The starting design was a 94-residue, three-helix minibinder for a LuxR family transcriptional regulator from Alteromonadales. All structures and outcomes described here were predicted computationally and were not tested by experiment.

Target sequence: MKDKNKLIKLLDIADTCIRANSNSDSISNILAKTNELLPFQAATIAIDTKIDFALTEKQQIFTQNLSEEWQEIYFQRKFFNQDPILNAISNTTSAVDWRAATSQANYISDDFKQMSKKYVGNDGLSILVKTDAGSTLISLVMSENELGAEHNQLIEYIAPHIHEVFNRQGENIRKSLWKPNLSKRELEVLNWAKEGKSNWDISLILAISERTVKFHFSNIFKKLEVVNRSQSIARAIHFGLVSV

Starting binder sequence: MDKDDREELIYELILMLLRLIRPAFARRRDRRDDDDDDDDRDRDRKEFRKFRRAFLKNDDDDLDEIIDYLKKFIRRVRRRLRKYKRRRRDDDDD

Co-folded model of the target and the binder:
């Protein structure tokens, strides 16, 4: 990649990711700039707090120009169980060409072949970025134009910066999108509960009434959308609100 | 080194910087990161934006200066990443 104009566009995409706010307008702007350098017909960004990525209905998914009907069919028919792209990305940190992944698949149902060809075609690139903070899957639906080594390099330079938009300290977009903000006192109560302390124990430790401890749990349950203490601890650990 | 060689080196250094700067801005999961690490990340972000603006305006007169700037920036980022990896390794060994 020796084209100065392509380097300027790569640097602009990276800078845009560095400055990005945690909202859909920022993601759309990044994808628009990406499309100028690496043209695509549609894009998907799937975000997971787990490093071992598993595509499910419960993940946060950002899409641009992707058929809602395709998204519904994909999850309703559980195509994630046979999708050769998902198998291929689990084995590499490099970009995955869709035709290459499909040609190496052991089994793809006729239903999946027909529906995927109808909605997204056969040409695309996917990449999975993994860090300690989690994983981000980026998929680009491409035209039937040639895909080559340069396209793989471009997405490999861009994808890590998109991933970091969701991991930024101070804004922690990944955690803000998936969970409510607990207060300092609520975190203290929950941390002691994780250590097995009773409401009475916590009241003594924090020098507050047991009734006040129960009030904090009530707020924690509402904010985490859980119904009991054990669920609140498990969910807080899952979202990184408290340490294991 | 002629102009074409300098431009190729600048190209390679920018690609190297793009690969390195992702982990330099990475969120830390544990709460052991101190304020100095956060200040370094903010400084690197500002430096990257400053470099980008300068590179856009470059008129080819100061290619050696750009090369020196990129080398220094890359060294600083690499040193910070090595410190980060070493602290994580020490924590795991404990």
């Amino acid at each position: 990649m020796k084209d100065k104009n392509k380097l300027i566009k790569l640097l602009d995409i990276a800078d845009t990711c560095i400055r990005a706010n945690s909202n859909s307008d920022s993601i759309s702007n990044i994808l628009a700039k990406t499309n100028e350098l690496l043209p695509f017909q549609a894009a998907t960004i799937a975000i997971d707090t787990k490093i071992d990525f598993a595509l499910t209905e419960k993940q946060q998914i950002f899409t641009q120009n992707l058929s809602e009907e395709w998204q519904e069919i994909y999850f309703q028919r559980k195509f994630f169980n046979q999708d050769p792209i998902l198998n291929a990305i689990s084995n590499t940190t490099s970009a995955v060409d869709w035709r290459a992944a499909t040609s190496q698949a052991n089994y793809i149902s006729d239903d999946f072949k027909q529906m995927s060809k109808k909605y997204v075609g056969n040409d695309g690139l996917s990449i999975l970025v993994k860090t300690d903070a989690g994983s981000t899957l980026i998929s680009l639906v491409m035209s039937e134009n040639e895909l080559g080594a340069e396209h793989n390099q471009l997405i490999e330079y861009i994808a890590p910066h998109i991933h970091e938009v969701f991991n930024r300290q101070g804004e922690n977009i990944r955690k803000s999108l998936w969970k409510p903000n607990l207060s300092k006192r609520e975190l203290e109560v929950l941390n002691w509960a994780k250590e097995g302390k009773s409401n009475w124990d916590i009241s003594l430790i924090l020098a507050i009434s047991e009734r006040t401890v129960k009030f904090h749990f009530s707020n924690i349950f509402k904010k985490l959308e859980v119904v009991n203490r054990s669920q609140s601890i498990a969910r807080a650990i899952h979202f990184g609100l408290v340490s294991v | 080194m002629d102009k074409d060689d300098r431009e190729e080196l600048i190209y390679e250094l920018i690609l190297m910087l793009l690969r390195l700067i992702r982990p330099a801005f990475a969120r830390r999961r544990d709460r052991r990161d101190d304020d100095d690490d956060d200040d370094d990340r903010d400084r690197d972000r500002k430096e990257f934006r400053k470099f980008r603006r300068a590179f856009l305006k470059n008129d080819d007169d100061d290619l050696d200066e750009i090369i020196d700037y990129l080398k220094k920036f890359i060294r600083r980022v690499r040193r910070r990443l090595r410190k980060y990896k070493r602290r994580r390794r020490d924590d795991d060994d404990d």

The binder's first two helices lay across a largely helical site. On helix 1, I14 and L18 covered the target's L7, L10 and L11, while L15, R19, I21 and R22 met its Y157 to E164 stretch. Helix 2 laid F48, F51 and F55 around target L11. Each mutant was compared with the parent sequence, meaning the best design up to that point.

The mutant D38E/R45G/R52K, shown here as D38→E/R45→G/R52→K, was favored by the calculation. Binder R45 had rested on target I18 but near R168, and glycine gave up that contact while probably relieving repulsion. K52 kept the arginine's salt bridges to target D12 and D15, and position 38 stayed out of contact. The pose shifted, and binder R19 gained a hydrogen bond to Y157. All three substitutions were carried forward, their separate contributions unknown.

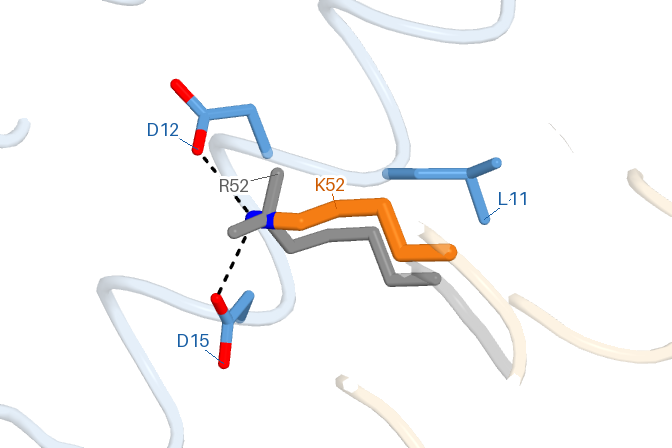
R52→K beside target L11, D12 and D15, with the old side chain gray, the new one orange and target residues blue. The close-ups each come from a single predicted structure, whose polar contacts are dashed; some don't hold up in repeat predictions, and the text doesn't count them.

Predicted affinity decreased with I14→A/R22→E/R76→A. The small A14 still touched target L7 but no longer reached L11. E22 kept the arginine's neighbors but brought a negative charge beside target E164. Either change could explain the loss, whereas position 76 made no lasting contact.

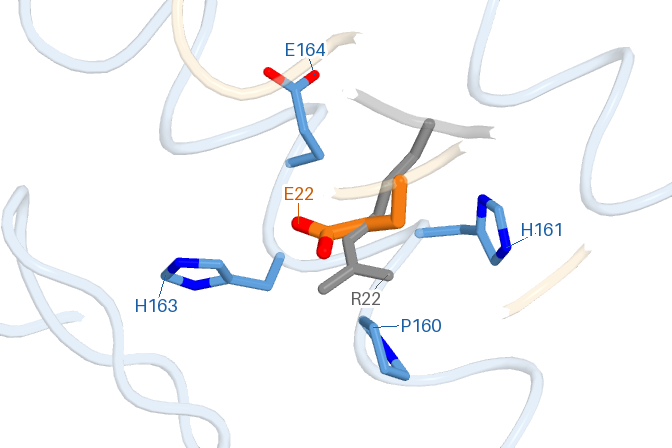
R22→E with target P160, H161 and E164.

N58→M was predicted to improve binding. This binder loop residue kept its backbone hydrogen bond to target K4, and the longer, nonpolar methionine also lay against M1 and K4. As the pose adjusted, binder E7 and F55 engaged M1 too, suggesting a better grip on the target's N-terminus. This mutant became the parent sequence.

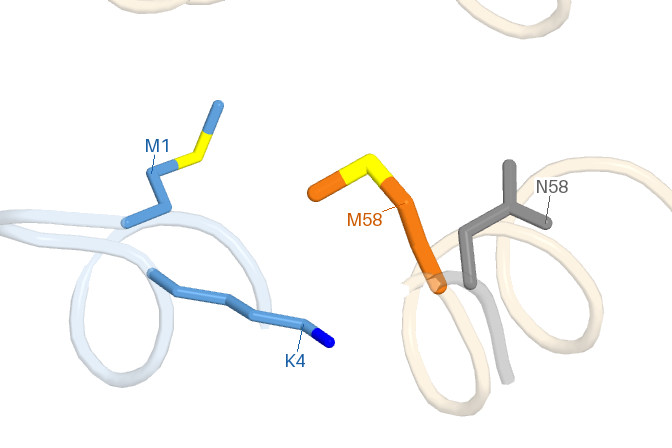
N58→M with target M1 and K4.

With I21→R/R88→K, predicted affinity was much lower. The shorter K88 only grazed target D132, losing the arginine's salt bridge, while position 21 traded a slight contact with H161 for one with E164. The binder also moved, and its E7 and F55 released M1. The cost could not be divided between the substitutions.

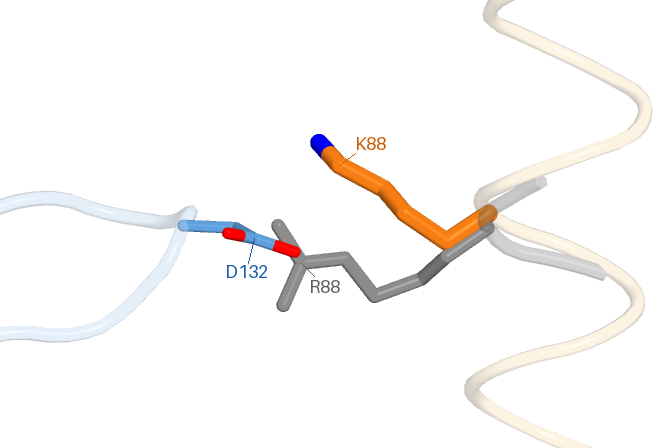
R88→K near target D132, with the old binder superimposed on the new pose.

Predicted affinity increased with R41→Y/L56→I. Binder R41 had been close to target R168, and the neutral tyrosine, which only brushed it, plausibly removed another repulsion. I56 retained the leucine's contact with I8 and backbone hydrogen bond to K4. In the shifted pose, binder R29 settled against R168 and R49 lost a salt bridge to D15. Both substitutions entered the parent sequence.

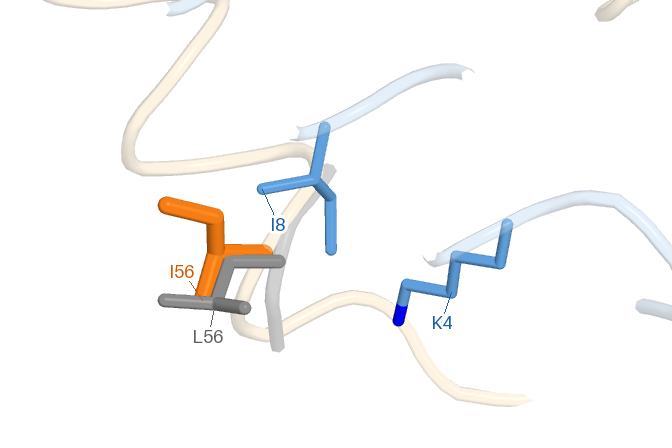
L56→I with target K4 and I8.

The calculation disfavored Y11→F/R28→W. Without the tyrosine hydroxyl, F11 still lay on target L7 and added K2, while position 28 remained off the interface. The pose changed and binder R19 lost its hydrogen bond to Y157, which may have contributed.

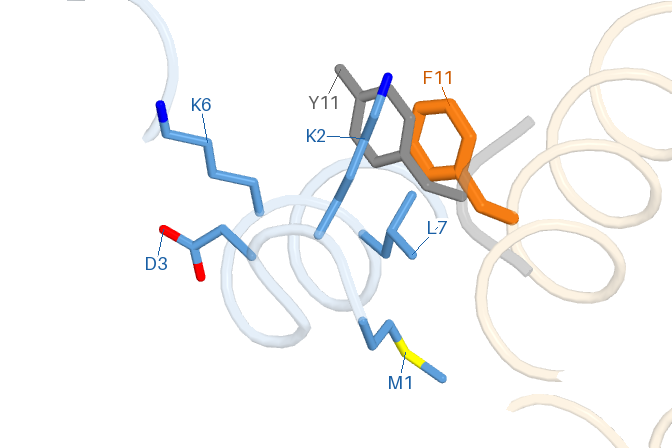
Y11→F with target residues including K2 and L7.

I21→S was predicted to be harmful. Isoleucine and serine alike only skimmed target H161, but binder R22 lost its contact with H161 and R29 its contact with R168. The isoleucine may therefore have helped indirectly, by supporting this part of helix 1.

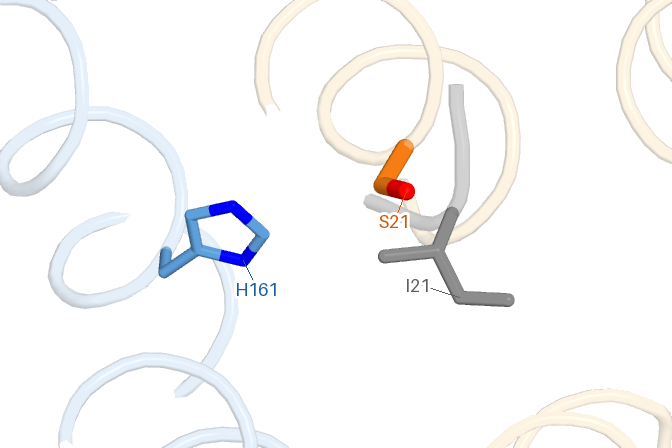
I21→S beside target H161.

Y11→F/L15→E was predicted to impair binding severely. F11 added target M1 and K2 to its L7 contact, but binder E7 and I10 came away from M1. E15 stayed against Y157 and hydrogen-bonded to it, yet this probably did not repay the cost of putting a charge in place of a nonpolar side chain.

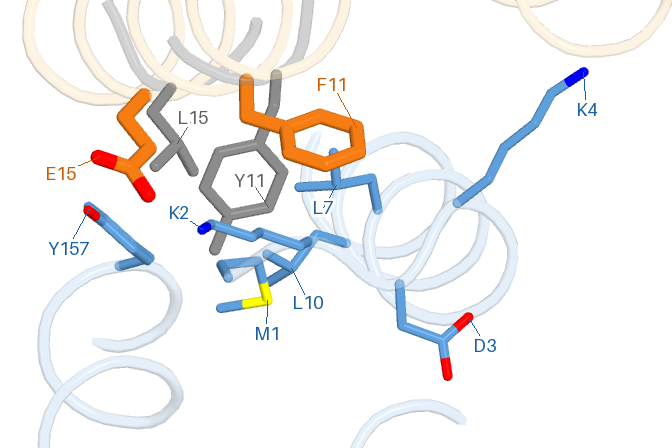
Y11→F and L15→E with target residues including M1, K2, L7 and Y157.

Predicted affinity fell sharply for Y11→F/I21→S. S21 remained at the fringe of target H161, and F11 touched K2 and K4 as well as L7, while binder E7 and I10 again lost M1. The drop exceeded that for I21→S alone, implicating the phenylalanine despite its extra contacts.

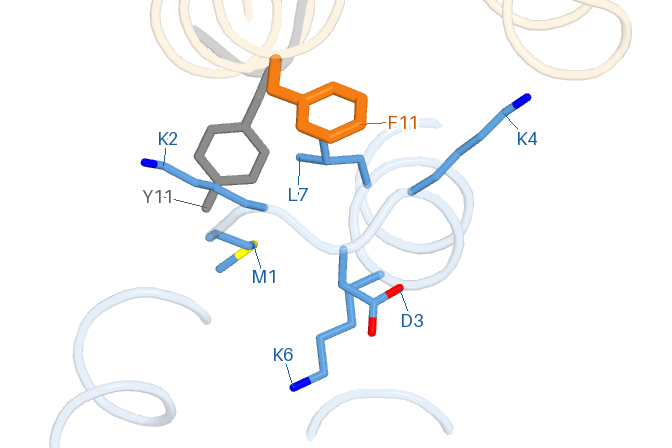
Y11→F with target residues including K2, K4 and L7.

V77→E was predicted to be harmless, though no better, and was not retained. Neither side chain at this helix 3 position engaged the target. The pose moved, bringing binder I21 closer against H161 and restoring the salt bridge from R49 to D15, without net benefit.

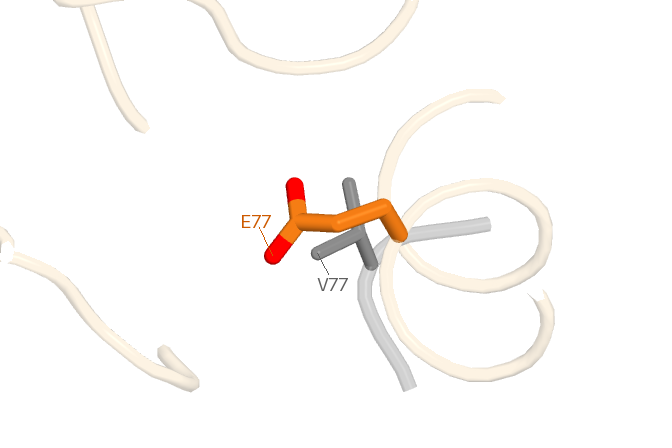
V77→E, with no target residue near enough to show.

The mutant I21→S/R28→W had a lower predicted affinity. S21 again just touched target H161, W28 found no partner, and binder E7 and I10 lost M1. The result resembled that of I21→S alone, so the tryptophan appeared to matter little.

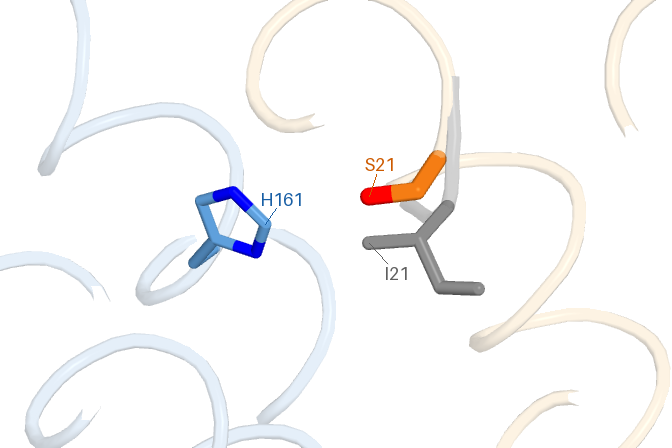
I21→S next to target H161.

L15→E/A24→I/R28→W was strongly disfavored by the calculation. The binder repositioned, and both E15 and its R19 lost contact with target Y157. The larger I24 reached P160 and W28 grazed D132, but these gains apparently could not replace the hold on the aromatic ring.

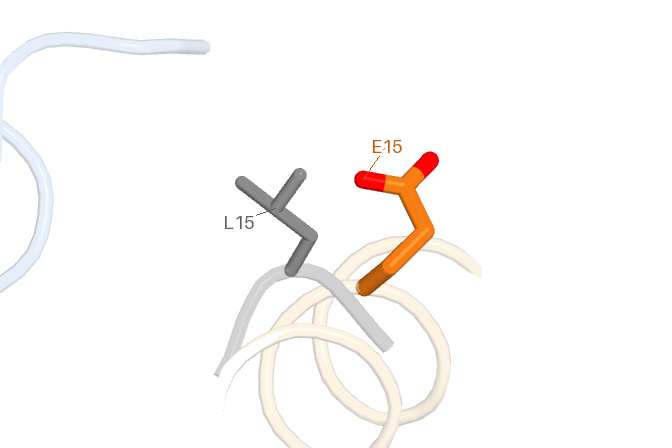
L15→E with the old binder overlaid on the new pose and no target residue near enough to show.

L18→F was predicted to be very harmful. The phenylalanine kept the leucine's contact with target L10 and backbone hydrogen bond to H161, and added A14, Y157 and H161 as side-chain neighbors. Binder E7, however, lost its hydrogen bond to M1, and F55 lost its contact there. The ring was probably too bulky for this central position.

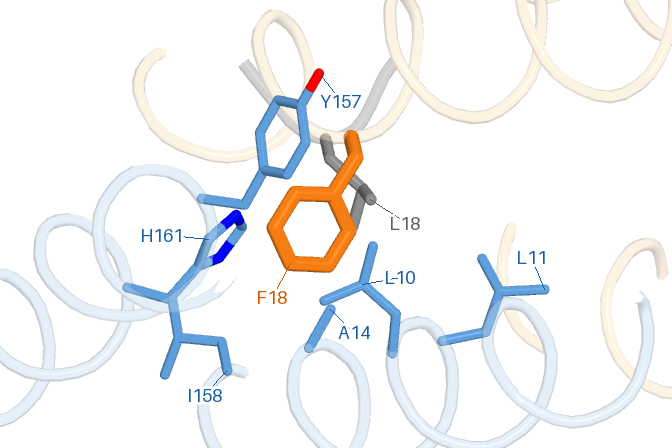
L18→F among target L10, A14, Y157 and H161.

Predicted affinity was essentially unchanged by D4→E/D68→R. Neither binder position contacted the target before or after, which may explain why even a charge reversal was tolerated. The parent sequence was kept.

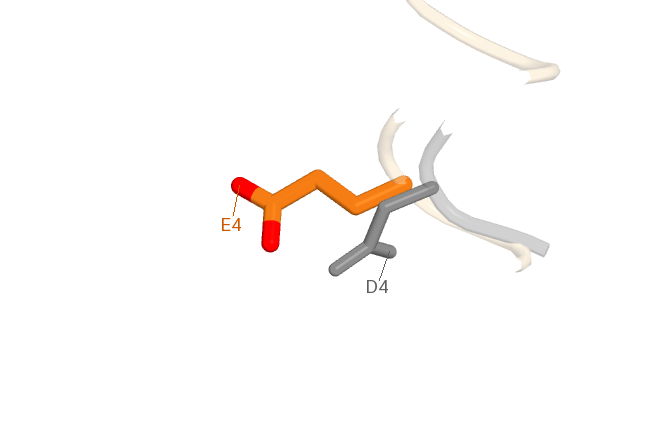
D4→E, with no target residue close enough to draw.

D4→E/L15→E/D30→V was predicted to impair binding. E4 remained out of contact, and V30 removed a negative charge near target E171. E15 hydrogen-bonded to Y157 and the backbone of M1, and binder E8 gained a salt bridge to K2, but E7 and I10 lost M1. L15→E was the likeliest cause, since every mutant carrying it fared worse, although it was never tested alone.

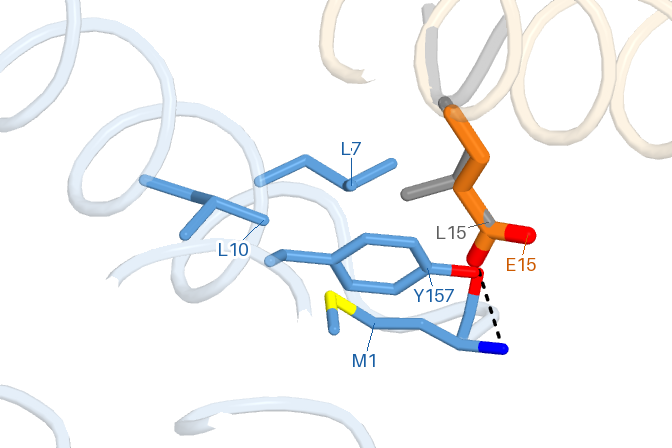
L15→E with target M1, L7, L10 and Y157.

The best design combined D38→E/R41→Y/R45→G/R52→K/L56→I/N58→M. Its interface was modelled with confidence, and its predicted affinity was far higher than that of the starting design.

Final binder sequence: MDKDDREELIYELILMLLRLIRPAFARRRDRRDDDDDEDDYDRDGKEFRKFKRAFIKMDDDDLDEIIDYLKKFIRRVRRRLRKYKRRRRDDDDD

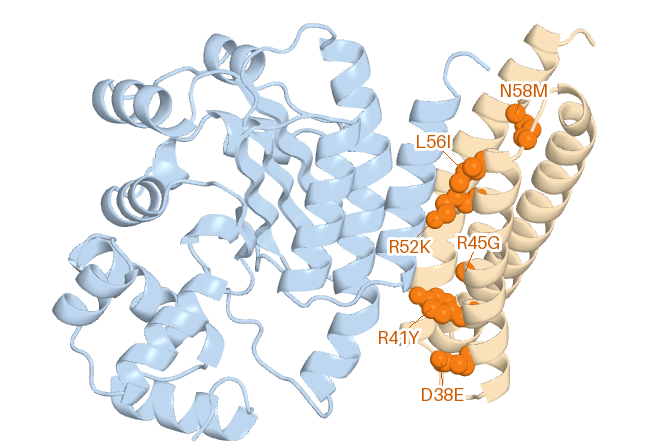
The final complex, with the target pale blue, the binder pale orange and side chains that differ from the start as orange spheres.

Overall, the predictions favored a closely fitted nonpolar center over the target's L7, L10, L11 and I18, supplied by binder I14, L18, F25, F48, F51 and F55. Leucine suited position 18 better than phenylalanine, and isoleucine suited 21 better than serine. They also favored methionine at 58 against target M1 and K4 and, less directly, tyrosine at 11 and leucine at 15, the latter beside Y157.

Around this center, the favored designs kept positive side chains facing target acids: K52 at D12 and D15, R22 at E164 and R88 at D132. They had neutral residues at 41 and 45, where arginines had approached target R168, though these changes were never isolated. The predictions argued against extra bulk at 18, glutamate at 15 and loosening the hold on target M1, even when new contacts formed in exchange.